# Substitutions in a minibinder against an Fe2OG dioxygenase domain-containing protein

Target, an Fe2OG dioxygenase domain-containing protein: MSAALPRKIFPPLFNRYEGGEAFGYHVDNAVRGISGTAERVRTDLSATLFFSEPDSYDGGVLGIDDTYGPRAVKLPAGHMVLYPGTSLHKVNPVTRGARVSSFFWMQSLVREDSQRALLLDMDVAIQRLNQDAAGHPSIVQLTGIYHNLLRRWVDV

Starting binder: MILDELSLEEFKVLMEEESLTIESAKLEGEYLYLGVKDKDGNPGVLKFKLIDKDNFPFYVYKLEEN

All structures and binding changes here are computational predictions, not measurements.

## Trial 1: Y59→E

The starting binder is our first reference. What happens when Y59→E puts an acid on its fourth strand?

Result: The variant scores about level with the reference, which stays. Tyrosine lay against target A3 and L120, whereas glutamate hydrogen-bonds to target S2 and the A3 backbone. Both keep a backbone hydrogen bond with target L82, which may matter more than the side chain.

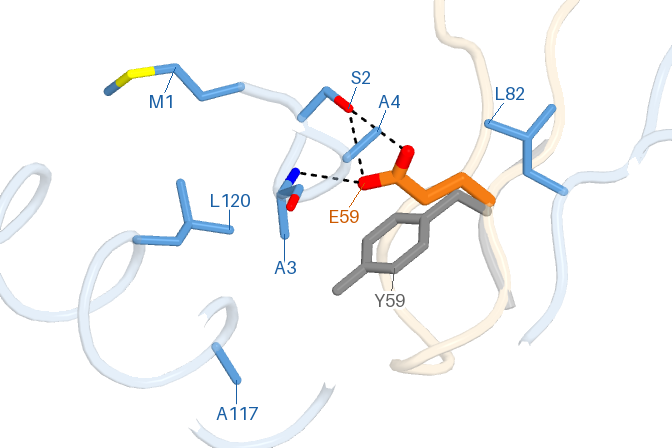
Y59→E, with the old side chain gray, the new one orange, and target residues including S2, A3, L82 and L120 blue. Each close-up shows one of several predicted models, with close polar atoms joined by dashes; the text follows the consensus of the predictions, so the two can differ.

## Trial 2: F58→P

How does F58→P, a rigid proline in the loop before that strand, fare?

Result: The calculation has no real preference, so F58 remains. Proline still touches target I64 and R71 but misses Y83, and binder F56 loses target D113, S114 and A117. The contacts do not explain why these losses cost so little.

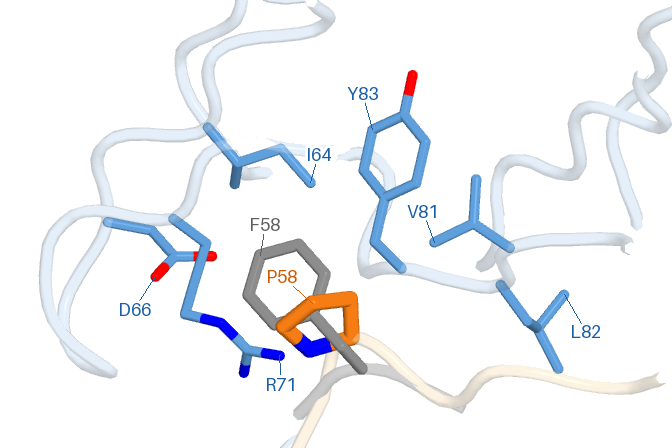
F58→P beside target I64, R71 and Y83.

## Trial 3: Y61→D and K62→N

What if Y61→D and K62→N place short polar side chains on the fourth strand?

Result: The pair scores far below the reference and is dropped. Binder Y61 rested on target M80 and L82 and paired backbones with M80, while binder K62 met target H79. The variant cannot be placed reliably, so its contacts are unknown. A charge beside hydrophobic residues or a weakened strand could be responsible, but neither substitution is tested alone.

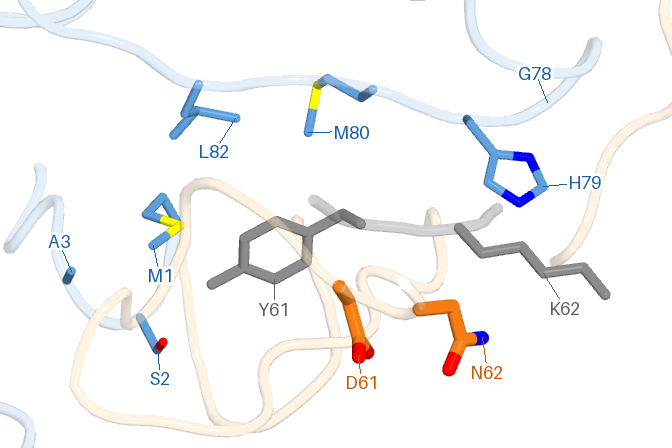
Y61→D and K62→N, laid onto the reference pose near target H79, M80 and L82.

## Trial 4: E16→K

Does reversing a charge in the binder's first helix, with E16→K, matter?

Result: The score is essentially unchanged, and E16 stays. Either side chain leans on target F14, suggesting that this contact uses the carbon stem they share rather than the charged tip.

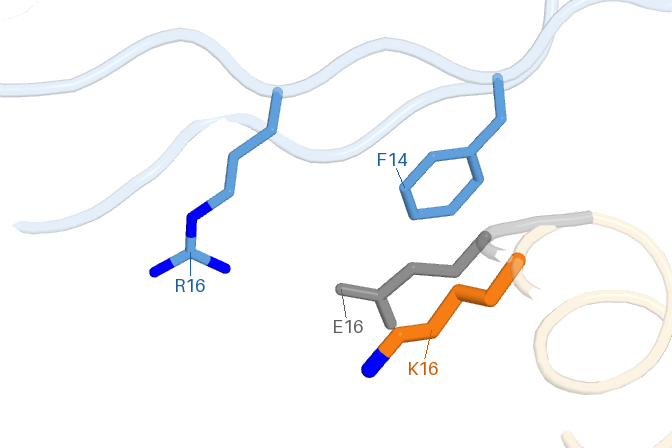
E16→K near target F14 and R16.

## Trial 5: L20→V

What comes of L20→V, which shortens a hydrophobic side chain in a binder loop?

Result: Valine is favored by the calculation, and this variant becomes the reference. Leucine had no lasting target contact, and valine only grazes target P11 and P12. Elsewhere, binder L8 gains target L49, binder K53 gains target L120 and V124, and binder A25 loses target I9. The benefit may therefore be indirect, arising from how the binder settles.

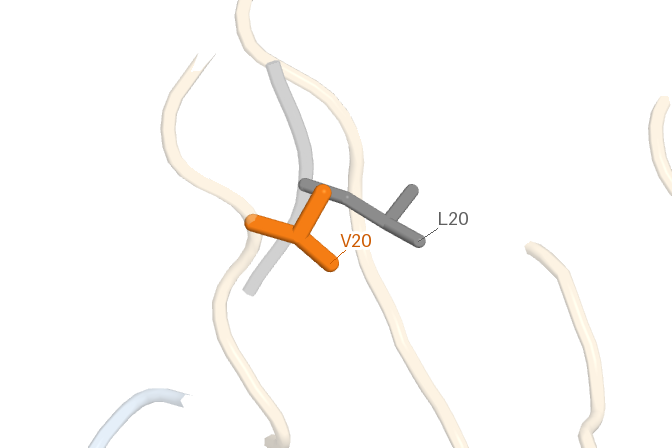
L20→V, with no target residue near enough to draw.

## Trial 6: F11→Y and L27→Q

How does the binder respond to F11→Y in the first helix together with L27→Q on the first strand?

Result: The pair is superior by the score, and both join V20 in the new reference. Tyrosine keeps the ring against target L49 and F51, gives up P12, and hydrogen-bonds to target S102. Glutamine keeps target S2, leaves P6, and hydrogen-bonds to the target M1 backbone. Each new polar group finds a partner, so either or both could account for the gain.

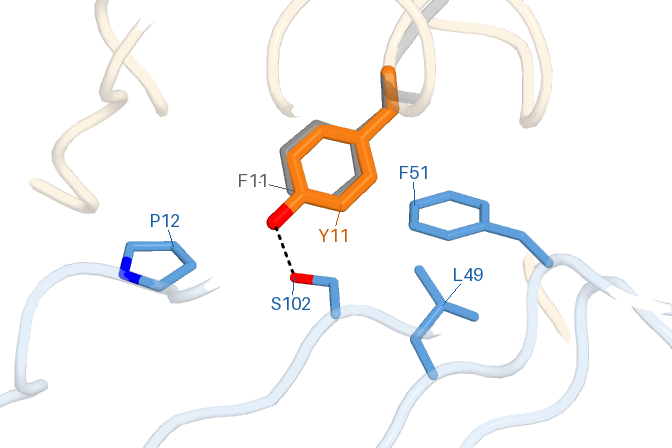
F11→Y among target P12, L49, F51 and S102.

## Trial 7: K12→G and Y61→T

What follows from combining K12→G in the first helix with Y61→T on the fourth strand?

Result: This variant scores below the reference and is set aside. Lysine lay against target F51, which glycine hardly reaches. Threonine preserves backbone pairing with target M80 and adds a hydrogen bond there, but loses the ring's cover of target M80 and L82. Lost hydrophobic contact and a helix loosened by glycine are both plausible causes.

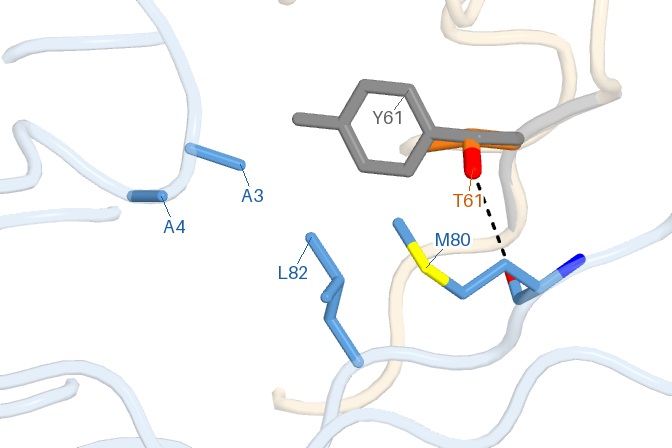
Y61→T beside target M80 and L82.

## Trial 8: Y11→M

What does Y11→M do by exchanging a ring in the first helix for a flexible chain?

Result: Methionine is disfavored by the calculation, so Y11 stays. It still reaches target L49 and F51 but loses the hydrogen bond to target S102, and binder M15 shifts from target L13 and F14 toward S102. Hydrophobic contact alone seems insufficient to match tyrosine, though the roles of ring and hydroxyl are not separated.

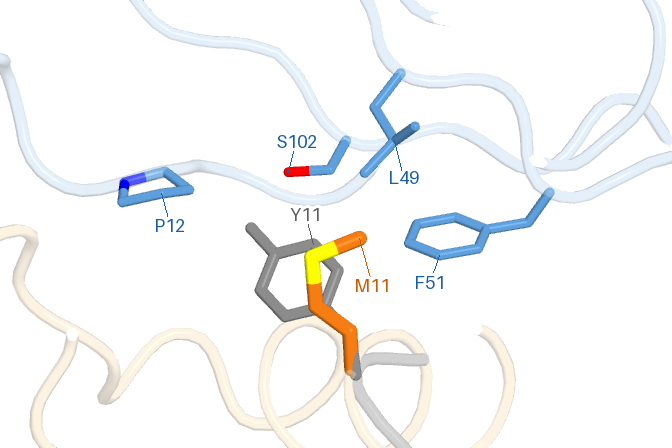
Y11→M among target L49, F51 and S102.

## Trial 9: E30→P

Does stiffening a binder loop with E30→P change anything?

Result: The two designs score alike, and the reference holds. Both residues merely brush target M1, so there is probably little interface to gain or lose here.

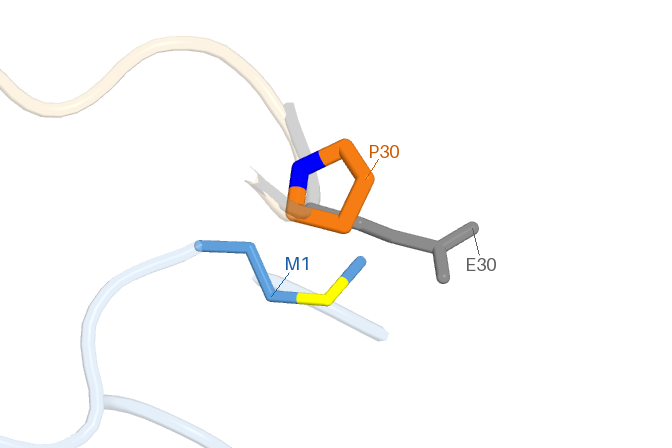
E30→P near target M1.

## Trial 10: F58→M

How does F58→M, a flexible hydrophobic chain in place of the loop's ring, compare?

Result: It is neither favored nor disfavored, and is not adopted. Methionine keeps target R71 and trades I64 and Y83 for V73 and V81, while binder N55 gains a hydrogen bond to target R71. One set of contacts appears to stand in for the other.

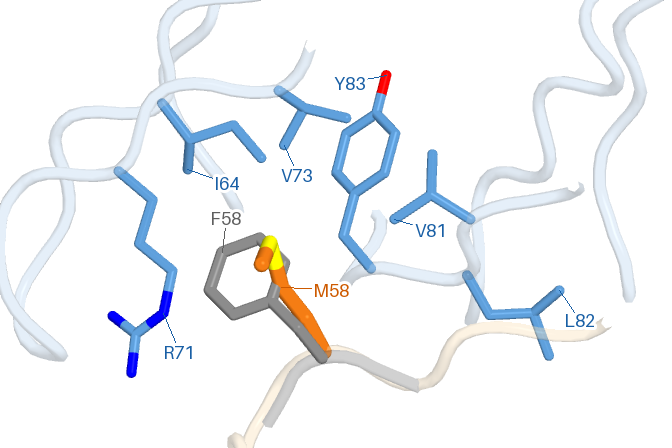
F58→M among target I64, R71, V73, V81 and Y83.

## Trial 11: A25→S

What is the effect of adding a hydroxyl to the first strand through A25→S?

Result: The score hardly moves, leaving A25 in place. Both small residues sit against target P6, and the hydroxyl finds no target partner. Binder Q27 loses its hydrogen bond to target M1, suggesting that this bond is dispensable.

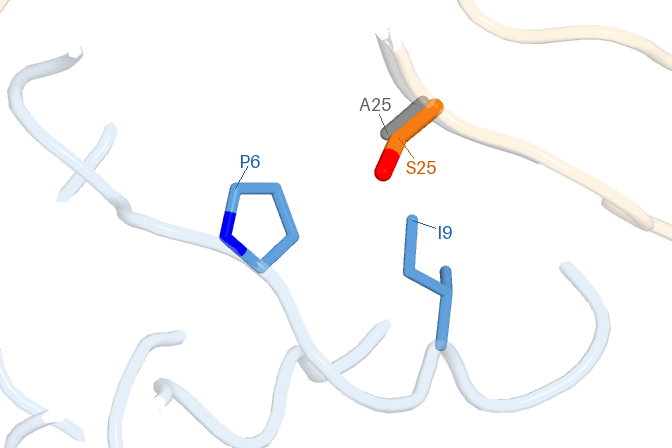
A25→S beside target P6 and I9.

## Trial 12: P57→V

What happens when P57→V frees the backbone in the loop before the fourth strand?

Result: The variant is far inferior by the score, and P57 is retained. Proline nestled against target Y68 and P84, whereas valine meets target L75 in a shifted pose. Binder F56 also loses target Y68 and its backbone hydrogen bond to target R71. Proline's ring probably holds the loop in a shape that fits this surface.

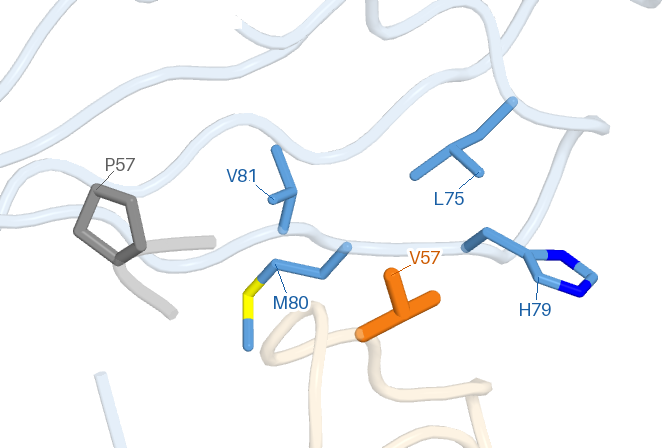
P57→V, with the old binder laid onto the new pose near target L75, H79, M80 and V81.

## Trial 13: F56→Y and F58→M

Where does the design land with F56→Y and F58→M together in that loop?

Result: It scores on a par with the reference, and neither is kept. Tyrosine retains phenylalanine's contacts with target Y68, D113, S114 and A117, adding hydrogen bonds to Y68 and the S114 backbone. Methionine behaves as it did alone. The new bonds may only repay the cost of taking a hydroxyl out of water.

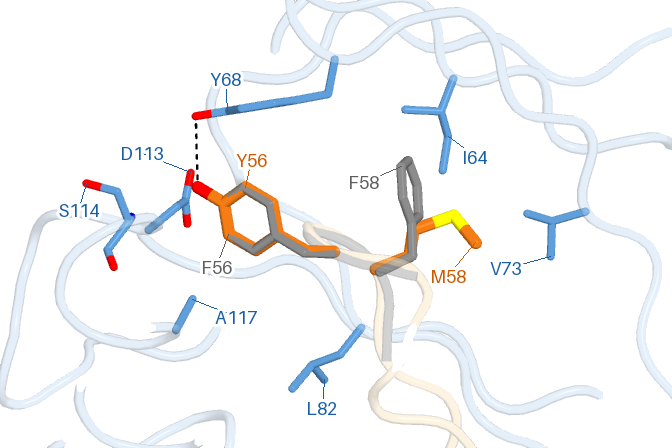
F56→Y and F58→M near target I64, Y68, V73, D113, S114 and A117.

## Trial 14: Q27→V

What if Q27→V replaces the first strand's amide with a branched hydrophobic group?

Result: The calculation rates them about equally, so Q27 stays. Valine still touches target M1 and S2, but its side chain cannot hydrogen-bond to M1. As in trial 11, that bond appears to contribute little.

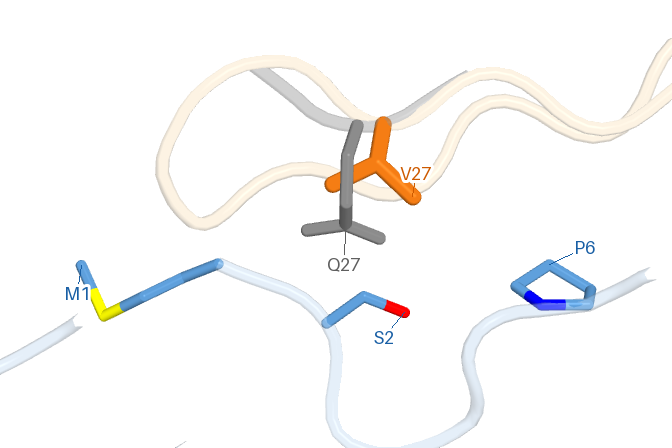
Q27→V beside target M1, S2 and P6.

## Trial 15: L34→Q

How does L34→Q, a polar side chain of similar size on the second strand, fare?

Result: Glutamine scores below leucine and is discarded. Both contact target F104, but in the variant binder I22 loses that ring, and binder Y11 loses its contact and hydrogen bond with target S102. An amide may unsettle this hydrophobic cluster and its neighbors.

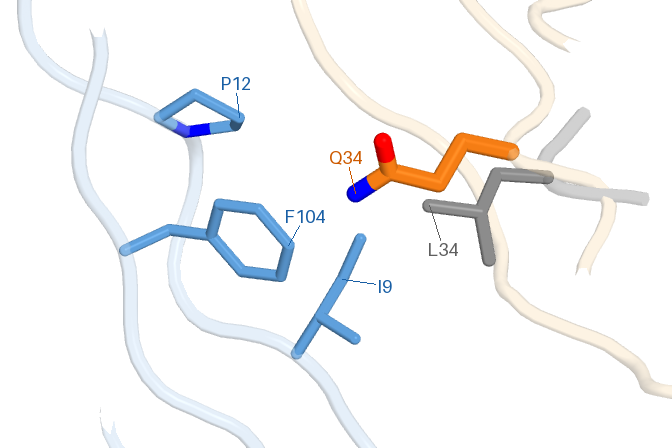
L34→Q near target I9, P12 and F104.

## Trial 16: M15→Y and P57→V

What comes of pairing M15→Y in the first helix with the loop substitution P57→V?

Result: The calculation strongly disfavors the pair, and the reference stands. Methionine spanned target P12, L13 and F14, while tyrosine keeps only F14. The pose shifts, position 57 moves from target Y68 and P84 to L75 and H79, and binder Y11 loses target L49 and S102. Since P57→V alone produced a large drop, the effect of M15→Y remains unclear.

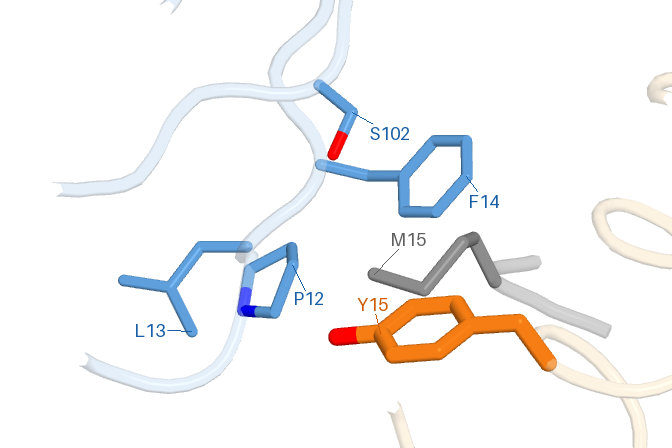
M15→Y among target P12, L13, F14 and S102.

## Trial 17: F48→L

Does F48→L, a smaller hydrophobic residue on the third strand, make a difference?

Result: Neither design is clearly superior by the score, so F48 remains. Leucine keeps target M80 but no longer reaches target L49. Binder L8 and Y11 also cover that residue, which may explain the tolerance.

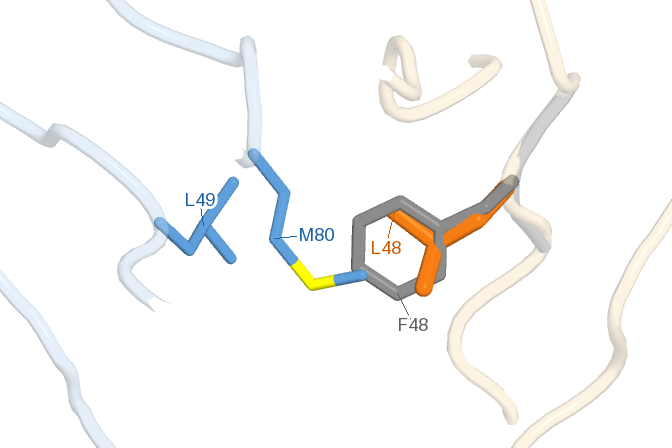
F48→L beside target L49 and M80.

## The design with F11→Y, L20→V and L27→Q

The best design is the reference from trial 6, which carries these three substitutions and scores far above the start.

Final binder: MILDELSLEEYKVLMEEESVTIESAKQEGEYLYLGVKDKDGNPGVLKFKLIDKDNFPFYVYKLEEN

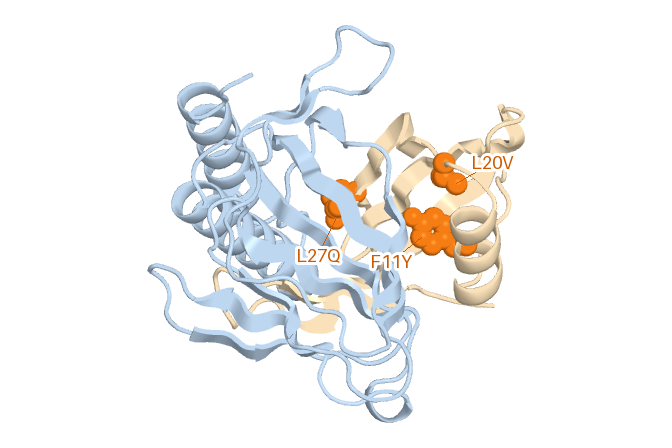
The whole final complex, with the target pale blue, the binder pale orange, and the side chains changed by F11→Y, L20→V and L27→Q as orange spheres.

## What this target wants from a binder

The predictions favor a binder strand whose backbone at positions 59, 61 and 63 pairs with target L82, M80 and G78. Binder position 59 accepts tyrosine or glutamate. A large ring at 61, covering target M80 and L82, looks preferable, although it was only replaced alongside other substitutions.

In the preceding binder loop, the calculation favors proline at 57, against target Y68 and P84. Its neighbors are more forgiving: 56 takes phenylalanine or tyrosine, and 58 takes phenylalanine, methionine or proline.

On the binder's helix, L8, Y11 and M15 cover a largely hydrophobic surface including target P12, F14, L49 and F51, with the tyrosine also hydrogen-bonding to target S102. The predictions prefer leucine to glutamine at binder 34, beside target F104, and valine to leucine at binder 20, despite little direct contact. Binder positions 16, 25, 27, 30 and 48 tolerate the single substitutions tried.

The changes to avoid, by these predictions, are valine at binder 57, methionine at 11, glutamine at 34, and the paired substitutions that put short polar residues at 61. Extra hydrogen bonds do not reliably improve predicted binding, so preserving strand pairing, loop shape and hydrophobic cover appears to come first.